Scientist: The target is regulatory protein RecX from a Zixibacteria bacterium, possibly just one domain: MPASLVITKITPQKNNLHRKSVFINGKFAFGADEVLVQEFHLEEDKRLSPKELKQILWSADREKLKEKAYRYLAIRPRSEKELRQKLRLKGAGAKLIEDVVGDLKDKGLIDDQKFAASWAESRMANKPMGKFLLKRELLQKGIQKETIERVVRDKYAEADEVELARNLLRRKARMYKNPEDVKIKKRMADFLLRRGFSYEVVRQAIKGIEELAE

The starting nanobody, numbered sequentially like the target, is: DVQLVESGGGLVQPGGSLRLSCAASGRTISNSAMGWFRQAPGKEREFVVAIYAIGLILDAVSLEGRFTISRDNAKNTVYLQINSLRPEDTAVYYCASGRGELFYTNQFARNFDYWGQGTLVTVSS

A model of the two together, with the target as the first chain:
């Protein structure tokens, strides 16, 4: 038979005046925000069914998880995948994460299309790269392939990828005394490949390397 | 020093039953959340059922009531009764202990801070 569940005490939490500690059958049961206490009419001597308690716990966990999600988003925009991972690390169950993430998507607080465009803009402004690296970064953030292709196409429609690579080589060539040296050219090629440029772009950028040293 | 020792695992036939035990020391189970988890080969650890200090029991809906938790506070021991065993129930079963605070996060093991070594249940196919 299910045990009788009676709220026996509700006390303020010392470190957060908006939260209460709720005691059931003489033992600490859960913490709840004042809003939730009012929503469910929690008070001393109130009897709860197990179903009612499960609904209250769901709402309490949901509220706490939403607060954490808002704090993550207040620091910077995040992809859906990144946010799901952070919430999972906080111990939230998959069903609760799905509910909270869905709500945030509906409110426009996470939007992978906007995130991908913003990520690409910021990365290219701060540390220009070739298409392959940008695609790989967006893939790691969990962005869908169609969105990745569109964002990369749009971003590189305004930029000459060969000229981007050459600008990076101009900075790198200043660090080397003899840019015509075969070993130095190989290092520059390897550098551009690591920065996400295709083999074709690397070949074109390295042509006339002595002119870049000027 | 909290220790949880599971026992009662073994080889069983489909449709059979088992009762697993978890003897606790260093922590009073009547003031704790006590739970059972399982891990099948190649899968993540999965929540089965928990009993909380207030007497509330939370179980995994997908297991359809075939798994029943009970406790004996005098022996500081929790039990898992598994009925109508199926080959897909083959797994290592873990006893876990957490603080008495309730959470609706039965999907993640991170709310439990002490774990037993596990006991293997094999259901022949």
């Amino acid at each position: 038979m299910p045990a009788s569940l009676v709220i026996t005490k509700i006390t303020p939490q010392k470190n957060n005046l908006h939260r209460k500690s709720v005691f059931i059958n003489g033992k600490f049961a859960f913490g709840a925000d004042e809003v939730l206490v009012q929503e469910f009419h929690l008070e001393e001597d109130k009897r709860l069914s197990p179903k009612e308690l499960k609904q209250i716990l769901w709402s309490a966990d949901r509220e706490k998880l939403k607060e954490k999600a808002y704090r993550y988003l207040a620091i910077r925009p995040r992809s859906e995948k990144e946010l799901r991972q952070k919430l999972r690390l906080k111990g939230a169950g998959a069903k609760l994460i799905e509910d909270v993430v869905g709500d945030l998507k509906d409110k426009g607080l996470i939007d992978d299309q906007k995130f991908a465009a913003s990520w690409a803009e910021s990365r290219m402004a701060n540390k220009p790269m070739g298409k392959f690296l940008l695609k790989r970064e967006l893939l790691q953030k969990g962005i869908q392939k169609e969105t990745i292709e569109r964002v990369v196409r749009d971003k590189y429609a305004e930029a000459d990828e060969v000229e981007l690579a050459r600008n990076l080589l101009r900075r790198k060539a200043r660090m080397y005394k003899n840019p015509e040296d075969v070993k130095i050219k190989k290092r520059m090629a390897d550098f551009l490949l690591r920065r996400g440029f295709s083999y074709e772009v690397v070949r074109q950028a390295i042509k006339g390397i002595e002119e870049l040293a000027e | 020093d909290v220790q949880l020792v599971e026992s009662g695992g073994g080889l069983v036939q489909p449709g059979g039953s088992l009762r697993l035990s978890c003897a606790a020391s260093g922590r009073t189970i009547s003031n704790s959340a006590m739970g059972w988890f399982r891990q099948a080969p190649g899968k993540e650890r999965e929540f089965v059922v928990a009993i909380y200090a207030i007497g509330l029991i939370l179980d995994a809906v997908s297991l359809e009531g075939r798994f029943t938790i009970s406790r004996d506070n005098a022996k500081n021991t929790v039990y898992l009764q598994i009925n109508s065993l199926r080959p897909e129930d083959t797994a290592v079963y873990y006893c876990a202990s957490g603080r008495g605070e309730l959470f609706y996060t039965n999907q993640f093991a991170r709310n439990f801070d002490y774990w037993g070594q596990g006991t293997l249940v094999t259901v022949s196919s």

Where does it sit?

Colleague: Its CDR3 lies across the target's helical L53, K54, L57, W58 and D61, reaching the G91–G93 loop, while CDR1 and CDR2 meet strand residues K27 and I24. These structures and outcomes are model predictions, so experiments might disagree.

Scientist: Changes are all to the binder. What does the first trial, L56→R, T105→A and F108→H, do?

Colleague: Predicted affinity falls, and no reliable pose emerges. L56 rests against the target's P50 and L53, a nonpolar patch that may suit arginine poorly.

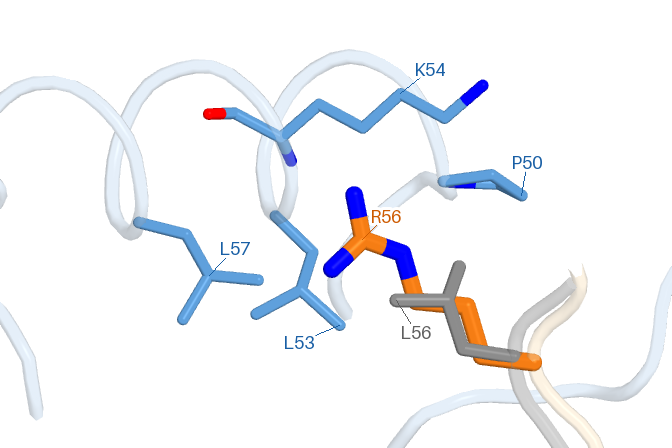
L56→R overlaid on the earlier pose near target P50 and L53, with the old side chain gray, the new orange and target residues blue. In every panel, a dashed line is a polar contact in that particular model; the text goes by what most predictions agree on, which may be fewer bonds.

Scientist: And A53→S, T105→K, F108→S and R110→V?

Colleague: That scores below the template, our best design so far, with its placement uncertain. Valine cannot reproduce R110's side-chain hydrogen bond to the target's L89 backbone, which may contribute.

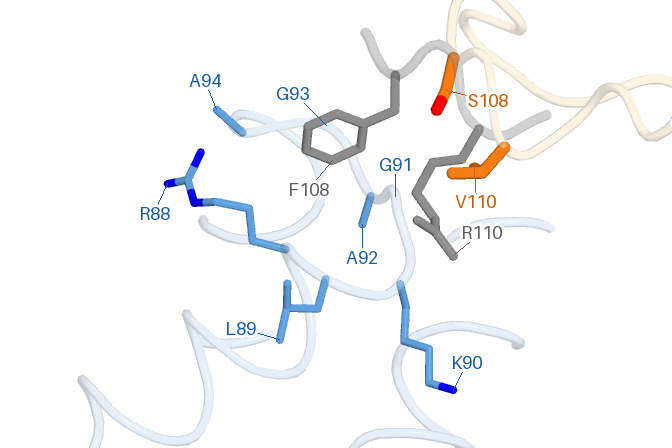
R110→V and F108→S beside target R88 through A94.

Scientist: What about A53→Y, G100→N, F103→E and T105→P?

Colleague: It is a poorer predicted binder, without a dependable pose. Glutamate could repel the target's nearby D61, and proline constrains the loop where T105 touches that aspartate.

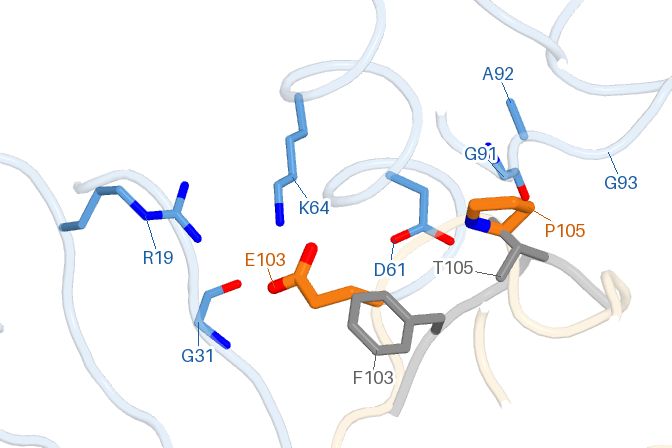
F103→E and T105→P overlaid on the earlier pose near target D61 and K64.

Scientist: Suppose we take I54→P, L102→V, F103→Y and Y104→F?

Colleague: They are predicted to impair binding, and the docking is unresolved. L102 pairs backbones with target A29 and contacts L53 and L57; shorter valine might not reach those leucines. Proline may also disturb CDR2 beside target I24.

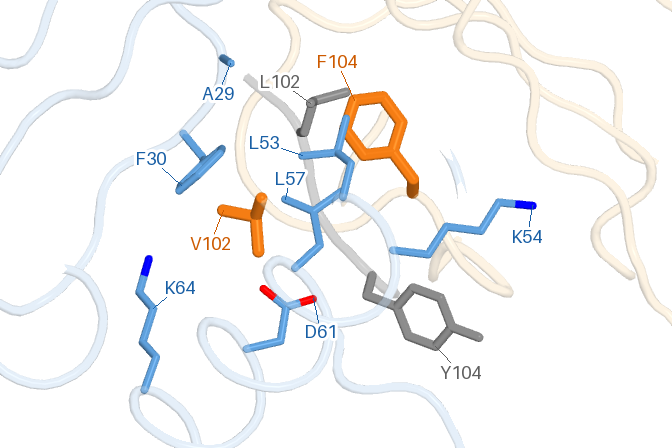
Y104→F and L102→V overlaid on the earlier pose near target A29, L57 and D61.

Scientist: How about N31→Y, L58→Q, E101→Y and F103→Y?

Colleague: Predicted affinity falls. The changes replace residues touching the target's K27, K54 and F28, and added aromatic bulk might crowd the strand, but there is no trustworthy pose to check.

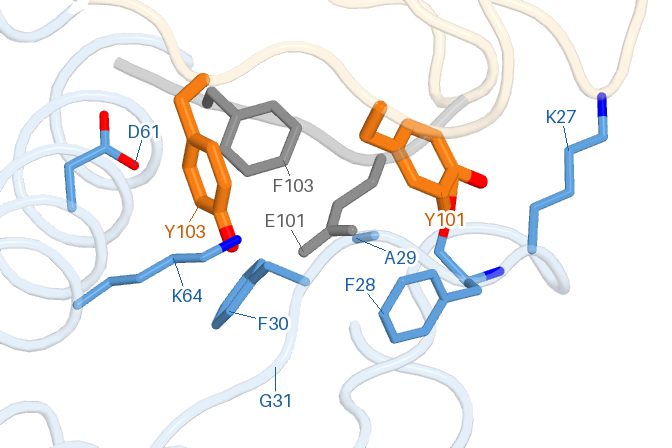
E101→Y and F103→Y near target F28 and K64.

Scientist: And I54→Q, I57→Q, G100→W and R110→D?

Colleague: This scores below the template and finds no convincing placement. Glutamine puts a polar group where I54 meets the target's nonpolar I24, and aspartate cannot donate R110's hydrogen bond. Either might hurt.

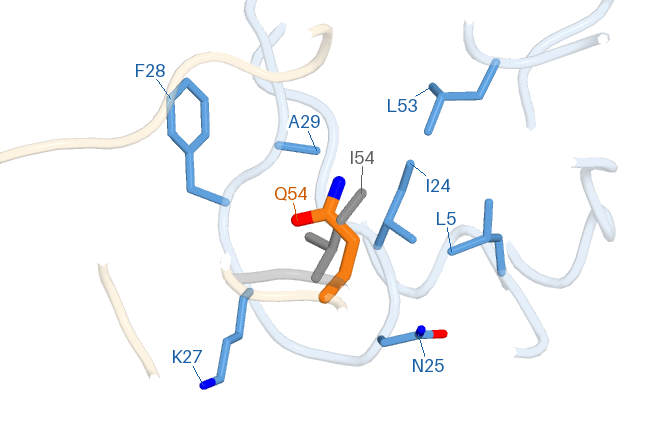
I54→Q overlaid on the earlier pose near target I24 and N25.

Scientist: What happens with I57→V, T105→Q, F108→G and R110→K?

Colleague: Predicted affinity rises, making this the template. Where T105 leans on target D61, Q105 reaches W58 and L96 and forms backbone-mediated hydrogen bonds with D61 and G93. The binder's N106 also meets D61. V57 still only grazes target K54, G108 stays clear, and K110 loses arginine's contacts. Glutamine's reach plausibly helps, though it isn't tested alone.

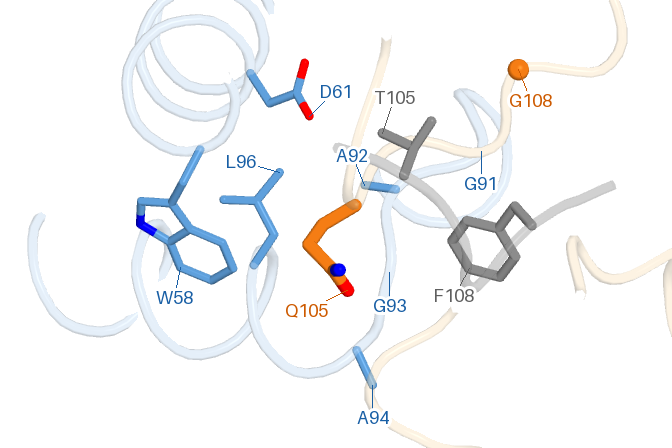
T105→Q and F108→G near target W58, D61, G93 and L96.

Scientist: From there, N31→D, L102→M and G108→L?

Colleague: It is a better predicted binder, so all three carry forward. L108 meets the target's K90 and G91, which glycine doesn't engage, perhaps explaining the gain. M102 retains contact with target A29 and L57 but loses L53. D31, like asparagine, just brushes target K27.

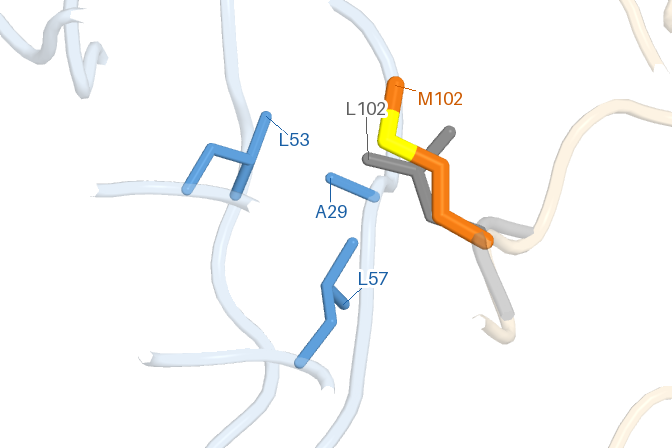
L102→M beside target A29, L53 and L57.

Scientist: What of A53→F, L56→V, E101→H and Y104→I?

Colleague: Predicted affinity falls sharply, leaving no credible pose. Y104 spans the target's K54, L57 and W58, and L56 covers P50 and L53. Shorter, beta-branched replacements may fit those surfaces badly.

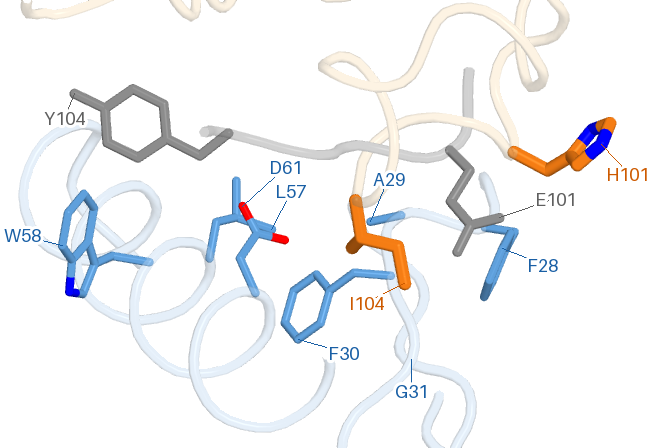
Y104→I and E101→H overlaid on the earlier pose near target F28, L57 and W58.

Scientist: And D31→N, F103→L and Y104→M?

Colleague: That is a much poorer predicted binder. M104 only skims target L57 and D61, losing tyrosine's broad contact and backbone hydrogen bond, while L103 hardly engages. Hydrogen bonds gained by the binder's S30 and K110 apparently don't compensate for losses here and around CDR2.

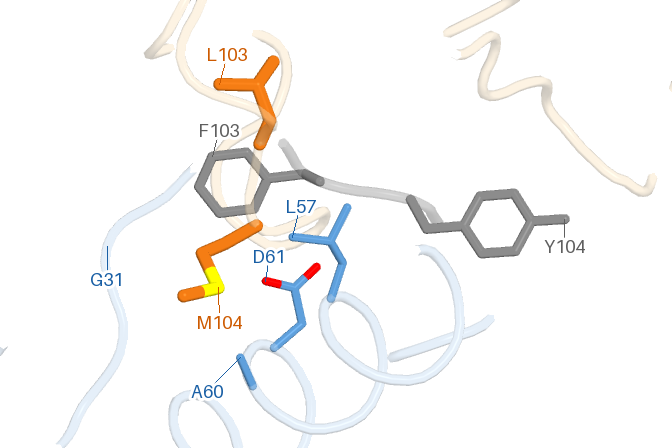
Y104→M and F103→L near target L57 and D61, with the old binder overlaid on the new pose.

Scientist: How do G100→S, M102→L, Y104→R and N106→D fare?

Colleague: They score far below the template, with no settled pose. N106 contacts target D61, so aspartate could bring like charges together. Arginine replacing Y104 could likewise repel target K54.

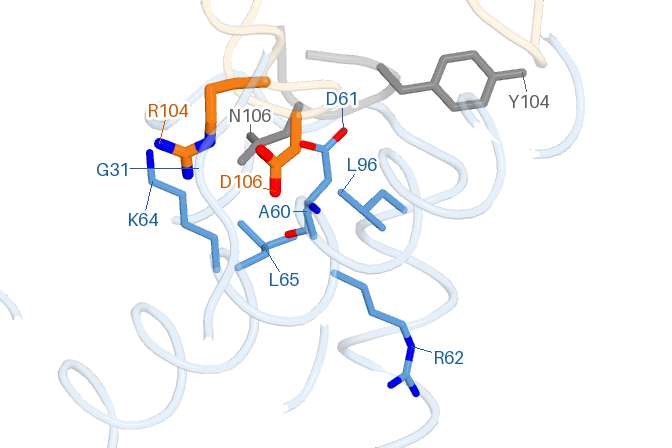
N106→D and Y104→R overlaid on the earlier pose near target D61 and K64.

Scientist: What about D31→K, A53→S, G100→S and E101→R?

Colleague: They are predicted to impair binding severely. Two acids become bases beside the target's K27 and F28. Repulsion from that lysine is plausible, although the pose is too uncertain to confirm it.

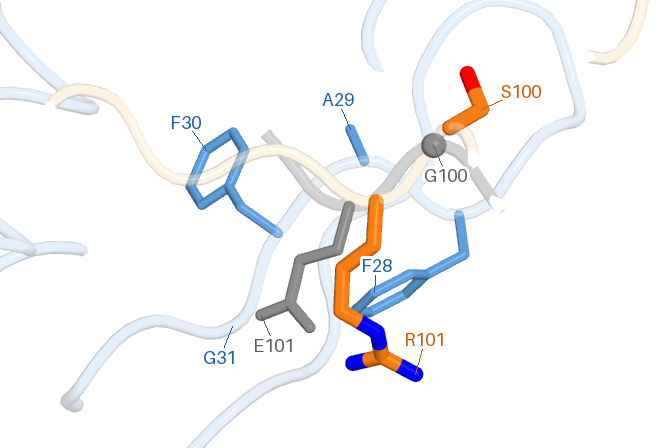
E101→R and G100→S near target F28 and A29.

Scientist: And I54→L, G100→L, E101→R and Q105→E?

Colleague: Predicted affinity falls steeply, without a reliable complex. Glutamate replaces neutral Q105 right beside the target's acidic D61. Losing G100's flexibility, or reshaping I54 against target L5 and N25, might also matter.

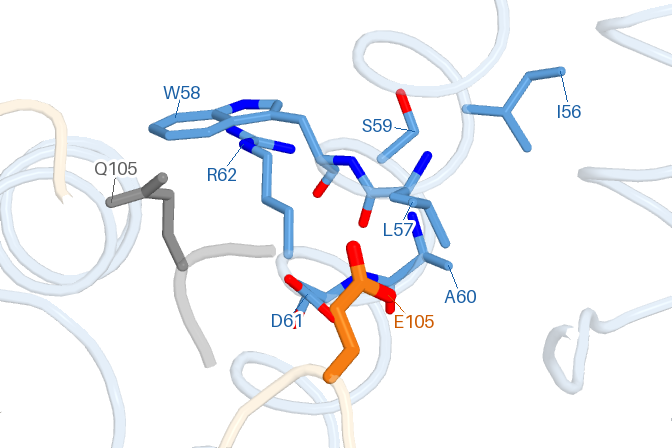
Q105→E overlaid on the earlier pose near target W58 and D61.

Scientist: What does D31→N, Y104→M and K110→R give?

Colleague: A poorer predicted binder. Here M104 preserves tyrosine's contacts with target K54, L57, W58 and D61, but R110 merely brushes K90. The binder's R71 approaches the like-charged target K27, and its L58 and V61 lose contacts, possibly outweighing gains at S30 and I54.

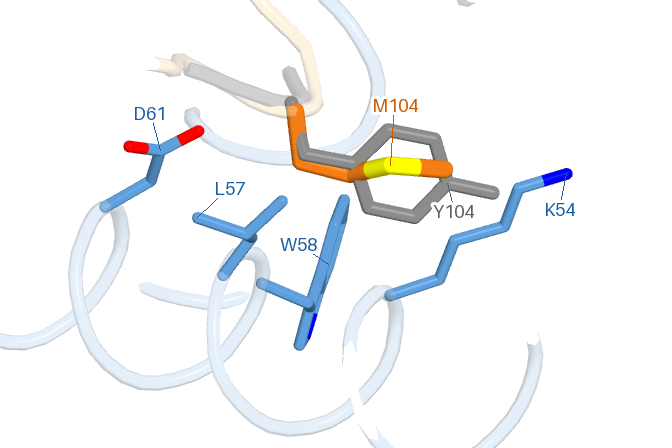
Y104→M beside target K54, L57, W58 and D61.

Scientist: And Y104→M and K110→R with F112→Y?

Colleague: That scores below the template. M104 keeps the helix contacts, R110 hydrogen-bonds to the target's K90 backbone, and D31 forms a salt bridge with target K27. Y112 stays uninvolved. The binder's Q105 loses target W58, and its L58 and V61 disengage, but the contacts don't clearly explain the drop.

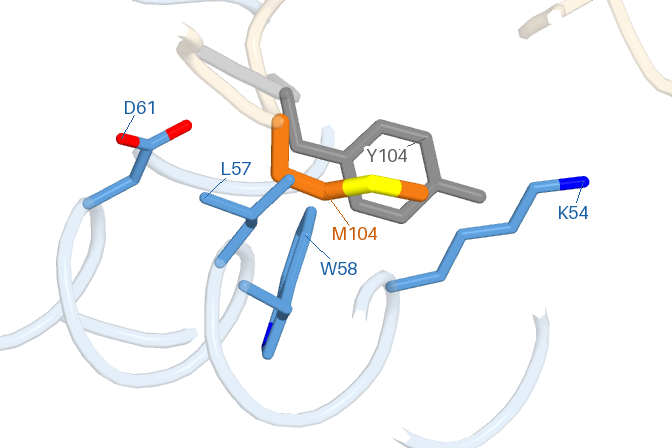
Y104→M among target K54, L57, W58 and D61.

Scientist: What about Y52→L, F103→L, Y104→M and K110→R?

Colleague: Predicted affinity rises greatly, and this becomes the template. The pose shifts. Where F103 has only glancing contacts, L103 nestles against target A29 and L57, its backbone hydrogen-bonding to D61. M104 holds the helix. R110 hydrogen-bonds to the target's R88 and A92 backbones, despite R88's like charge. D31 pairs with target K27, and I54 gains I24 and N25.

L52 only grazes target L57, but shedding tyrosine's bulk may permit the shift. The other three changes all appear in poorer variants, so the combination may be what matters.

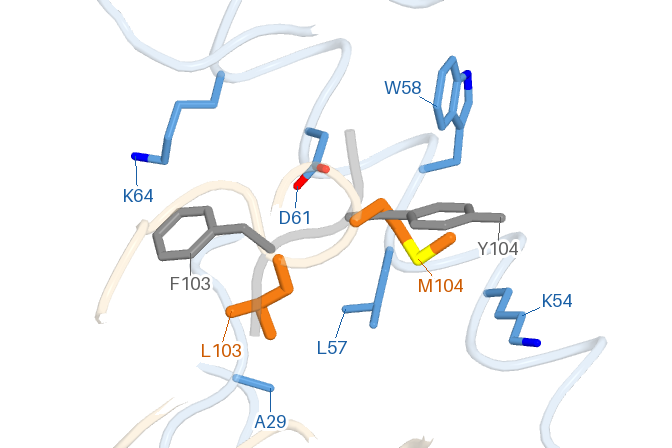
Y104→M and F103→L near target A29, L57, W58 and D61.

Scientist: Which design is best overall?

Colleague: That last one, a far better predicted binder than the start, with a confidently modelled interface. It carries N31→D, Y52→L, I57→V, L102→M, F103→L, Y104→M, T105→Q and F108→L, with R110 restored: DVQLVESGGGLVQPGGSLRLSCAASGRTISDSAMGWFRQAPGKEREFVVAILAIGLVLDAVSLEGRFTISRDNAKNTVYLQINSLRPEDTAVYYCASGRGEMLMQNQLARNFDYWGQGTLVTVSS

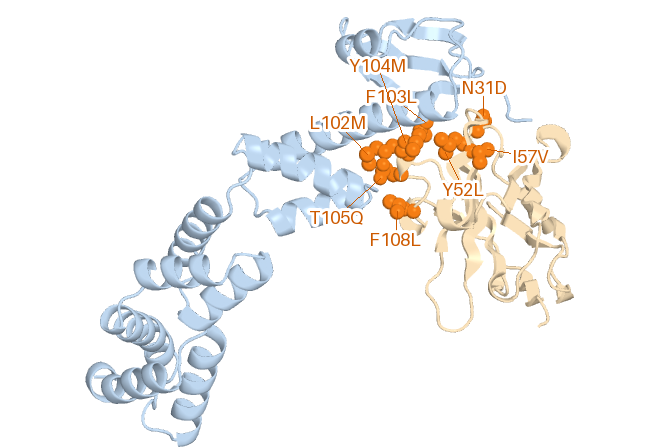
The final complex, with the target pale blue, the binder pale orange and side chains differing from the start as orange spheres.

Scientist: So what does this target want?

Colleague: The predictions favor a hydrophobic CDR3 stretch. In the final pose, M102 lies against target D61, K64 and L65, L103 against A29 and L57, and M104 against K54, L57 and W58. Neutral, polar Q105 hydrogen-bonds to target D61 and G93, while R110 and N111 offer donors to the target backbone at R88, G91 and A92. In CDR2, aliphatic I54 and L56 cover target I24, P50 and L53. The acids D31 and E101 pair with target K27 and K68.

They disfavor variants with acids at binder positions 103, 105 or 106, near target D61, bases at 31 or 101, or polar replacements at 54 and 56. Because every trial combines changes, those warnings remain inferences.